The antibody covered a surface of exposed strands, flanking loops and part of a helix on a domain from a Gynuella sunshinyii sulfate permease-related transporter (MFS superfamily). All structures and binding outcomes here were computed, and none was checked by experiment.

Target: MGNTFNVPCPEMMGINNVDEIKNLLTEAIDSHSDIALQLASVNKIDTTAVQLLIALKQKLESQNNRLILSEPSEQVLKVVKLLGVNTLLGLVD

Starting Fv: VH: QVQLQQPGTELVNPGASLKMSCKTSGYTFTSYFIHWVKQTPGQGLEWIGAIYPGSGSTSYSQKFKGKATLTTDTSSSTAYMQLSSLTSEDSAVYYCARSYNPGLDYWGQGTSVTVSS VL: QIVLTQSPSSLAVSVGEKVTLSCKSSQSLLIKAIKKSLLAWYQQKSGRSPKLLLHWASKRASGVPDRFTGSGSGTDFTLTISSVKAEDLAVYYCQQSLYNPWTFGGGTKLEIK

Here is the predicted structure of the unmutated complex.
Amino acid sequence: MGNTFNVPCPEMMGINNVDEIKNLLTEAIDSHSDIALQLASVNKIDTTAVQLLIALKQKLESQNNRLILSEPSEQVLKVVKLLGVNTLLGLVD
Amino acid sequence: QVQLQQPGTELVNPGASLKMSCKTSGYTFTSYFIHWVKQTPGQGLEWIGAIYPGSGSTSYSQKFKGKATLTTDTSSSTAYMQLSSLTSEDSAVYYCARSYNPGLDYWGQGTSVTVSS
Amino acid sequence: QIVLTQSPSSLAVSVGEKVTLSCKSSQSLLIKAIKKSLLAWYQQKSGRSPKLLLHWASKRASGVPDRFTGSGSGTDFTLTISSVKAEDLAVYYCQQSLYNPWTFGGGTKLEIK
């Protein structure tokens, strides 16, 4: 069992706040833990943010840790399904 | 309305196993962690673990590894906790609760477990 | 694991009084990138399940009266009830969700004189 570091995400996730997102994900990576990202408050997400989540997943896996995306809003589900990465990110159809 | 429904009372014999249910309604079951919490008068609230029904991913408190097993049935929107090798120390109220990180926003009514001596 | 220490363990006050409850964490609960602390407060009345009062240390959950306020960041947190009502008789718990295992404080029992 590893520790799980729990991270609530901001309401907007995209190009306009990419530095905030990168800082959040860096803090998550530096915890050296499994990461649970809470997406309940996310009401806008774009392809830049989705690409960062995929990169996070790959980075965590290289550390033998897991990414868990929890409580996705309907908007997040719509975007990841449209991009065809919902299964890669561990989200249900 | 979000609801988590638990059986009220379970009386069990020492050494047995007990699988208790937490039936959810009013929200998308697979999108939220379900957490399990033990409450005793002397030890307060203790986190047992959590399960994410969307992936089956689990996390357990070290104290409850080997004692508790968390599962779900997505077709019935129900989470389960199995307690094994019951002793009197397992007599407690057990809650299921939905995560709303950072917190638990909806709780079941609790299952009161009594392990007979 | 993160230990939460609540004080006082119990207190009794009259209706209308202001009360302040303390929760101290053995390590910081702050996520620096978003400047928010992952601390929640619960109210539990006798015979009932806990009810979420506050999350993010200071944000009231839906339907919670504004006499309940939370403050603090990092390691030191406070729940304040500005004018206690008889219905506020309960045990109050703090809880951190930054790391698993999630942990609760030992509780503060509030009694009404």

Numbering runs sequentially along each chain. At the start, the light chain lay along target Thr4 to Pro8 and the helix bearing Leu24 and Glu27, while the heavy chain met target Gln38 and Ile68 to Glu71.

In this model, heavy-chain Y52E/light-chain L98H appeared to leave the antibody far worse at binding. Heavy-chain Tyr52, in CDR-H2, had rested on target Ile68 and Ser70 and hydrogen-bonded to the Leu69 backbone. Light-chain Leu98, in CDR-L3, had covered target Phe5 and paired backbones with Asn6. With polar groups at both sites no reliable pose emerged, and neither replacement could be blamed alone.

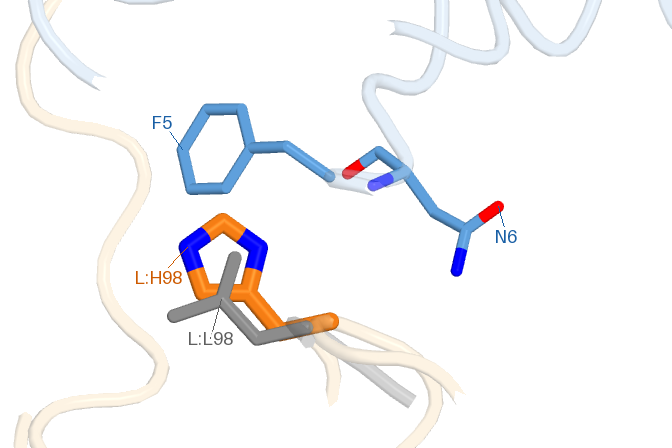
Light-chain L98H beside target Phe5 and Asn6, with the old side chain gray, the new one orange and target residues blue. In every panel, a dashed line is a polar contact in that particular model; only those that persist from model to model count as bonds in the text.

Against the incumbent, still the starting design, heavy-chain N101K lost heavily on predicted binding. Asn101, in CDR-H3, had leaned on target Gln38. The longer, charged lysine left the complex without a convincing placement, so there were no new contacts to explain the loss.

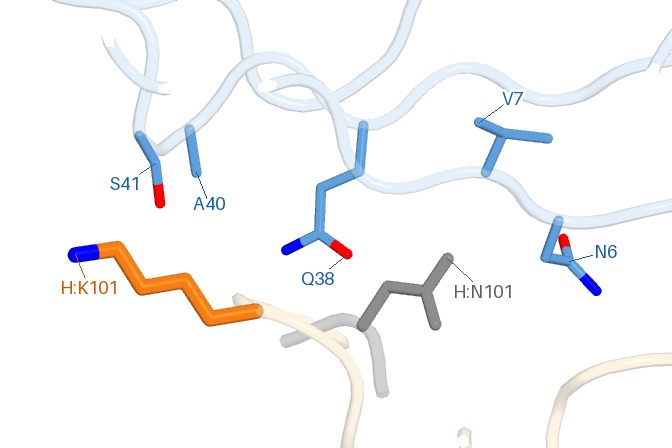
Heavy-chain N101K laid onto the earlier pose, near target Asn6, Val7, Gln38, Ala40 and Ser41.

Checked in silico, heavy-chain S31Y/P102Y looked like a large upgrade. In CDR-H1, Tyr31 kept the serine's backbone bond to target Glu71 and added packing on Pro72, Leu77, Leu91, Val92 and Asp93. In CDR-H3, Pro102 had made no lasting contact, whereas Tyr102 lay against target Asn6, Val7, Pro8 and Gln38 and hydrogen-bonded to the backbones of Val7, Ala36 and Gln38. Both rings plausibly covered unused surface, though their contributions were not separated. This variant became the incumbent.

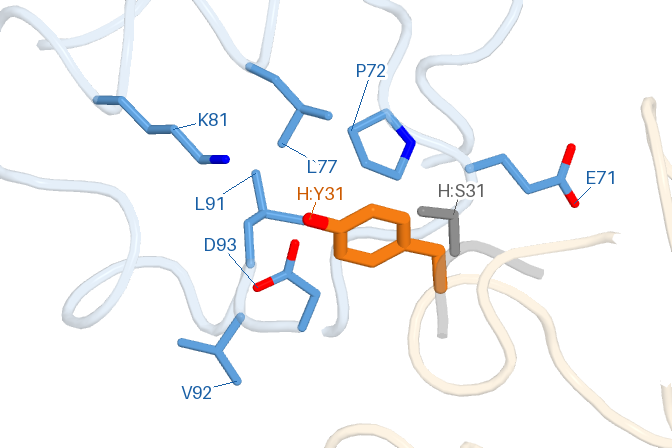
Heavy-chain S31Y among target Glu71, Pro72, Leu77, Leu91, Val92 and Asp93.

For heavy-chain Y52N, the predicted binding outlook was strongly negative. Asparagine only grazed target Leu69, giving up the tyrosine's backbone bond there and its packing on Ile68 and Ser70. The side chain was probably too short to do either job.

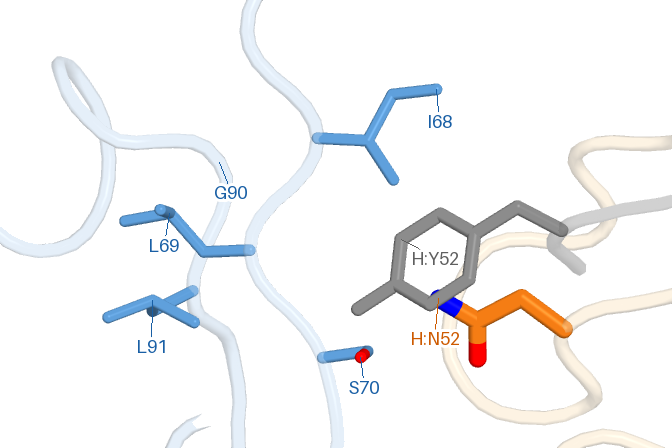
Heavy-chain Y52N near target Ile68, Leu69 and Ser70.

Heavy-chain S57G appeared to weaken binding in the model. Ser57, in CDR-H2, had hydrogen-bonded to target Arg66, which glycine hardly reached. Removing the hydroxyl presumably deprived the arginine of a useful polar partner.

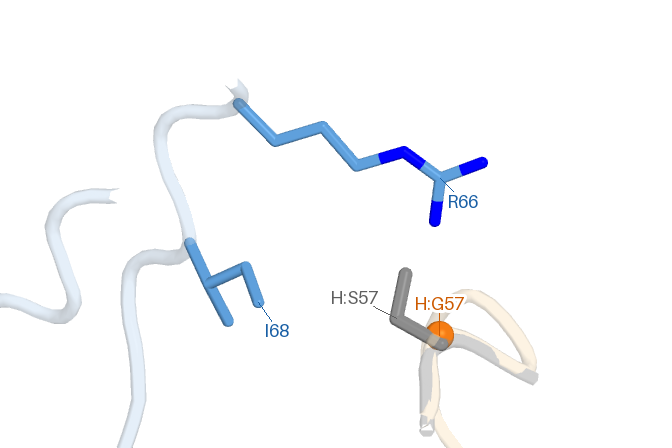
Heavy-chain S57G beside target Arg66 and Ile68.

Set against the incumbent, light-chain L38V lost on modelled binding. Leu38, in CDR-L1, had packed against target Asn6 and Pro8, but valine held neither. Both side chains are hydrophobic, so reach seemed to be what mattered.

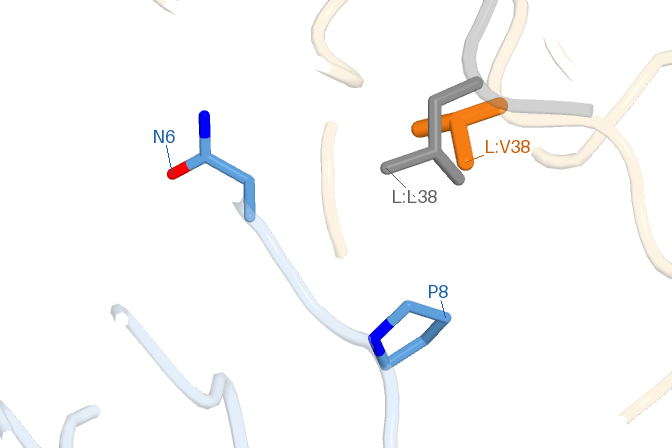
Light-chain L38V beside target Asn6 and Pro8.

In silico, light-chain L98F looked like a large downgrade. Phenylalanine kept the packing on target Phe5 and the backbone pairing with Asn6, though a further bond to Asn6 went. Across the interface, heavy-chain Tyr31 lost target Val92 and Asp93. The ring may have disturbed the overall seating, but the local contacts did not explain so large a drop.

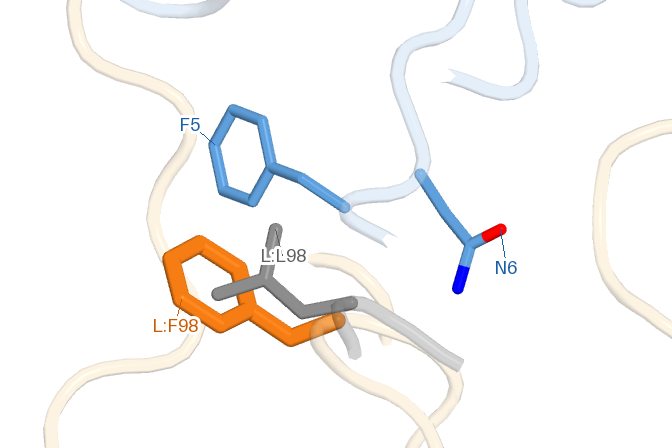
Light-chain L98F beside target Phe5 and Asn6.

The computed outlook for heavy-chain S99D/light-chain S97Q was strongly negative. Heavy-chain Ser99, in CDR-H3, had only brushed target Glu71, and aspartate put a like charge beside it. In CDR-L3, light-chain Gln97 lost the serine's backbone bond to target Asn6. The pose shifted, and either repulsion or added bulk could have been responsible.

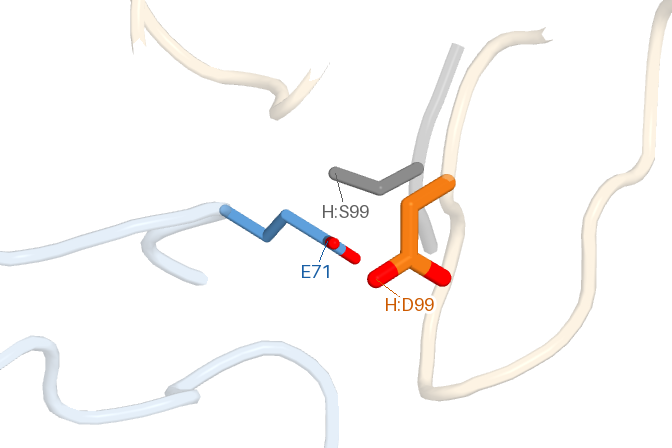
Heavy-chain S99D beside target Glu71.

In this model, light-chain Y99A appeared to leave the antibody worse at binding. The CDR-L3 tyrosine had rested on target Phe5 and Ser31, and alanine made no stable contact. New hydrogen bonds from the heavy chain apparently did not make up for the missing ring.

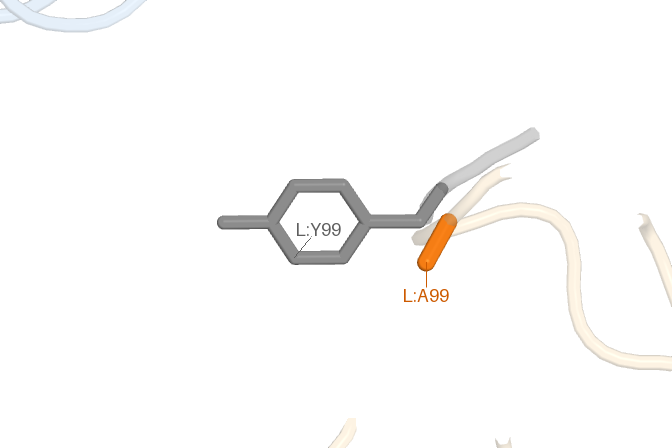
Light-chain Y99A, with the old binder laid onto the new pose and no target residue close enough to draw.

Against the incumbent, light-chain I34W/S97H was predicted to lose on binding. In CDR-L1, Ile34 had touched both target Pro8 and Leu24, while tryptophan kept only Pro8, and nearby light-chain Ile31 lost target Val7. His97 preserved the backbone bond to target Asn6. The contacts pointed toward a poorly fitting tryptophan, although the histidine could not be cleared.

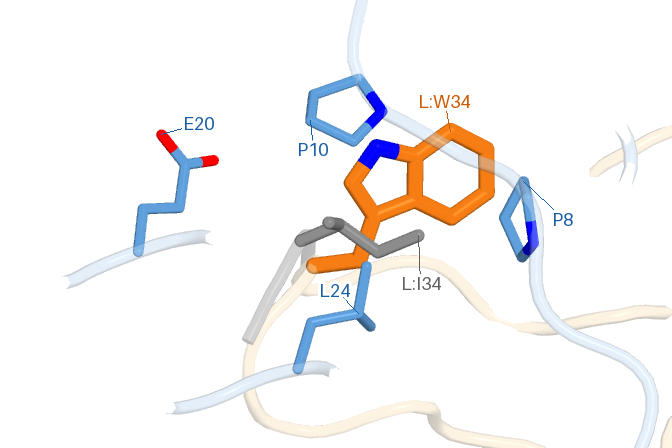
Light-chain I34W near target Pro8, Pro10, Glu20 and Leu24.

Checked computationally, heavy-chain N101P looked like a major downgrade. In the incumbent, Asn101 packed on and hydrogen-bonded to target Gln38, and its backbone bonded to Glu71. Proline touched target Ala40 and made a backbone bond to Gln38, but lost Glu71, while neighboring heavy-chain Tyr102 lost target Asn6. Proline's rigidity and missing amide hydrogen probably suited this loop badly.

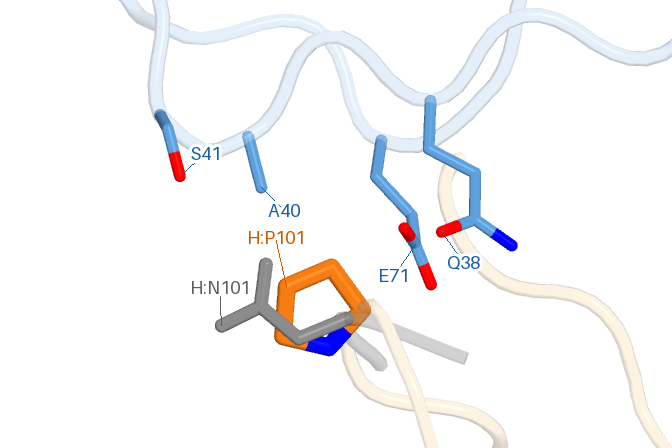
Heavy-chain N101P among target Gln38, Ala40, Ser41 and Glu71.

For heavy-chain Y52R, the predicted outlook was negative. Arginine kept the bond to the target Leu69 backbone and added one to Gly90, yet lost the packing on Ile68 and Ser70. Its smaller penalty compared with asparagine suggested that reaching the backbone helped, but could not replace the aromatic face.

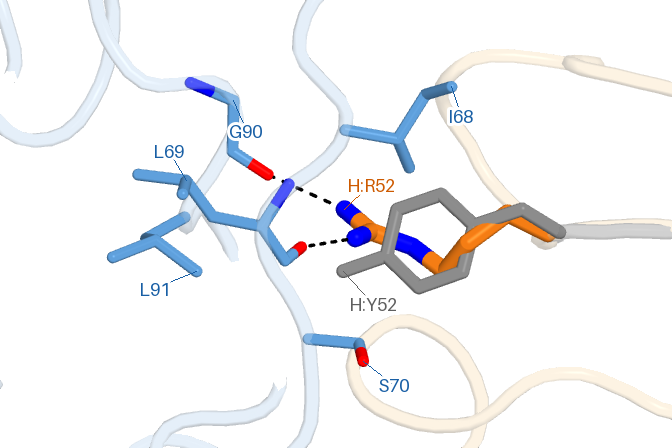
Heavy-chain Y52R near target Ile68, Leu69, Ser70, Gly90 and Leu91.

Heavy-chain S99Y/light-chain L98I appeared, in the model, to leave binding far worse. Heavy-chain Tyr99 merely skimmed target Gln38 and Glu71, gaining little over serine. Light-chain Ile98 lost the leucine's hold on both target Phe5 and Asn6, and the pose moved. Bulk in CDR-H3 or β-branching in CDR-L3 might have displaced it.

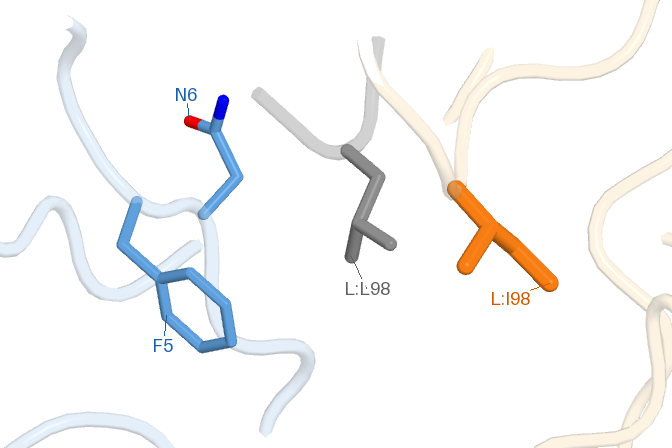
Light-chain L98I beside target Phe5 and Asn6.

Against the incumbent, heavy-chain N101K won on predicted binding, and it was carried forward. Lysine gave up the asparagine's hydrogen bond to target Gln38, but packed along Gln38 and Ala40 and kept the backbone bond to Glu71. The same replacement had fared very badly in the starting design. Heavy-chain Tyr31 and Tyr102, acquired since, may have anchored the complex well enough for the longer side chain to become useful.

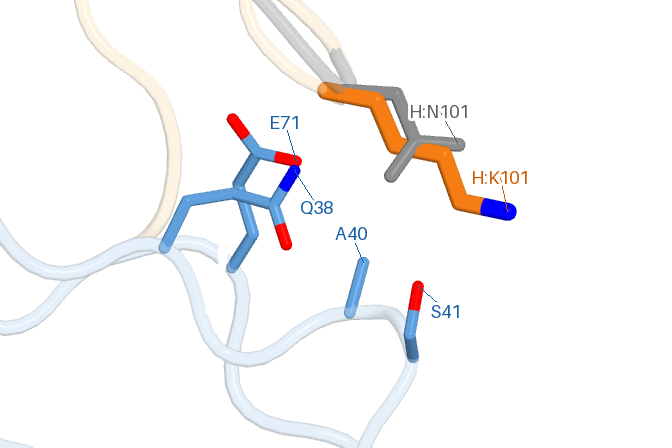
Heavy-chain N101K among target Gln38, Ala40, Ser41 and Glu71.

Assessed in silico, heavy-chain S57D looked like an upgrade and was kept. The serine's hydrogen bond to target Arg66 became a salt bridge, with added packing on Arg66 and Ile68. Together with the glycine result, this suggested that the arginine rewarded a polar partner, especially an acidic one.

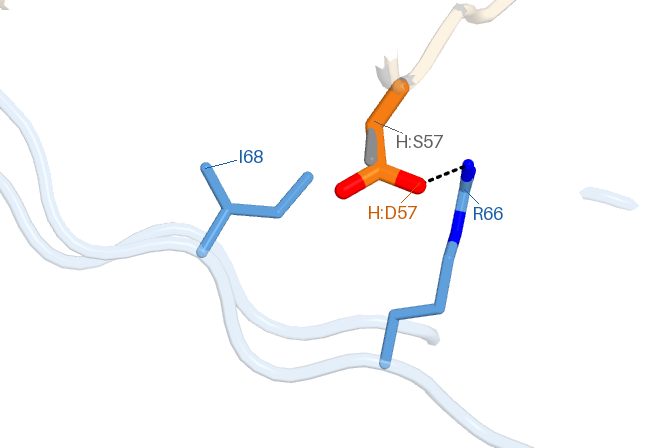
Heavy-chain S57D beside target Arg66 and Ile68.

The best design overall carried heavy-chain S31Y/S57D/N101K/P102Y with an unchanged light chain. It had a confidently modelled interface and was predicted to bind far better than the start.

Final Fv: VH: QVQLQQPGTELVNPGASLKMSCKTSGYTFTYYFIHWVKQTPGQGLEWIGAIYPGSGDTSYSQKFKGKATLTTDTSSSTAYMQLSSLTSEDSAVYYCARSYKYGLDYWGQGTSVTVSS VL: QIVLTQSPSSLAVSVGEKVTLSCKSSQSLLIKAIKKSLLAWYQQKSGRSPKLLLHWASKRASGVPDRFTGSGSGTDFTLTISSVKAEDLAVYYCQQSLYNPWTFGGGTKLEIK

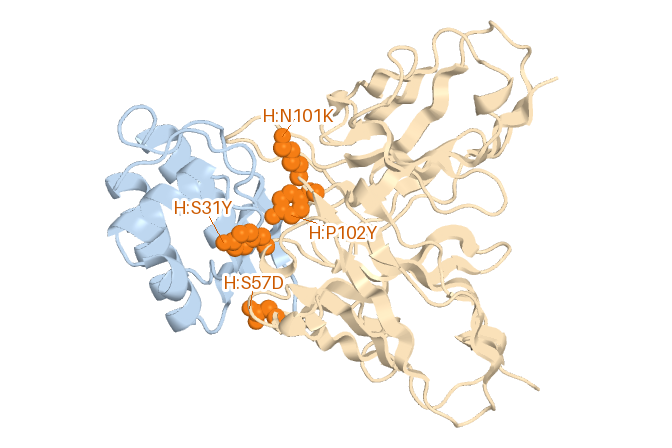
The whole final complex, with the target pale blue, the binder pale orange and side chains that differ from the start shown as orange spheres.

For this target, the predictions favored tyrosines that combined packing with bonds to the target backbone: heavy-chain Tyr31 at the patch around target Pro72 and Leu91, Tyr52 over target Ile68 to Ser70, and Tyr102 between target Pro8 and Gln38. They favored an acid at heavy-chain 57 facing target Arg66 and, once Tyr31 and Tyr102 were present, lysine at heavy-chain 101 along target Gln38 and Ala40. On the light chain, they favored keeping Leu38 against target Pro8, Leu98 and Tyr99 on target Phe5, and the CDR-L3 backbone bonds to target Thr4 and Asn6.

They disfavored trimming side chains that already reached the target, non-aromatic residues at heavy-chain 52, proline at heavy-chain 101 and phenylalanine at light-chain 98. Less certainly, since these replacements came only in pairs, they argued against enlarging heavy-chain Ser99, light-chain Ser97 or light-chain Ile34, and against placing an acid beside target Glu71.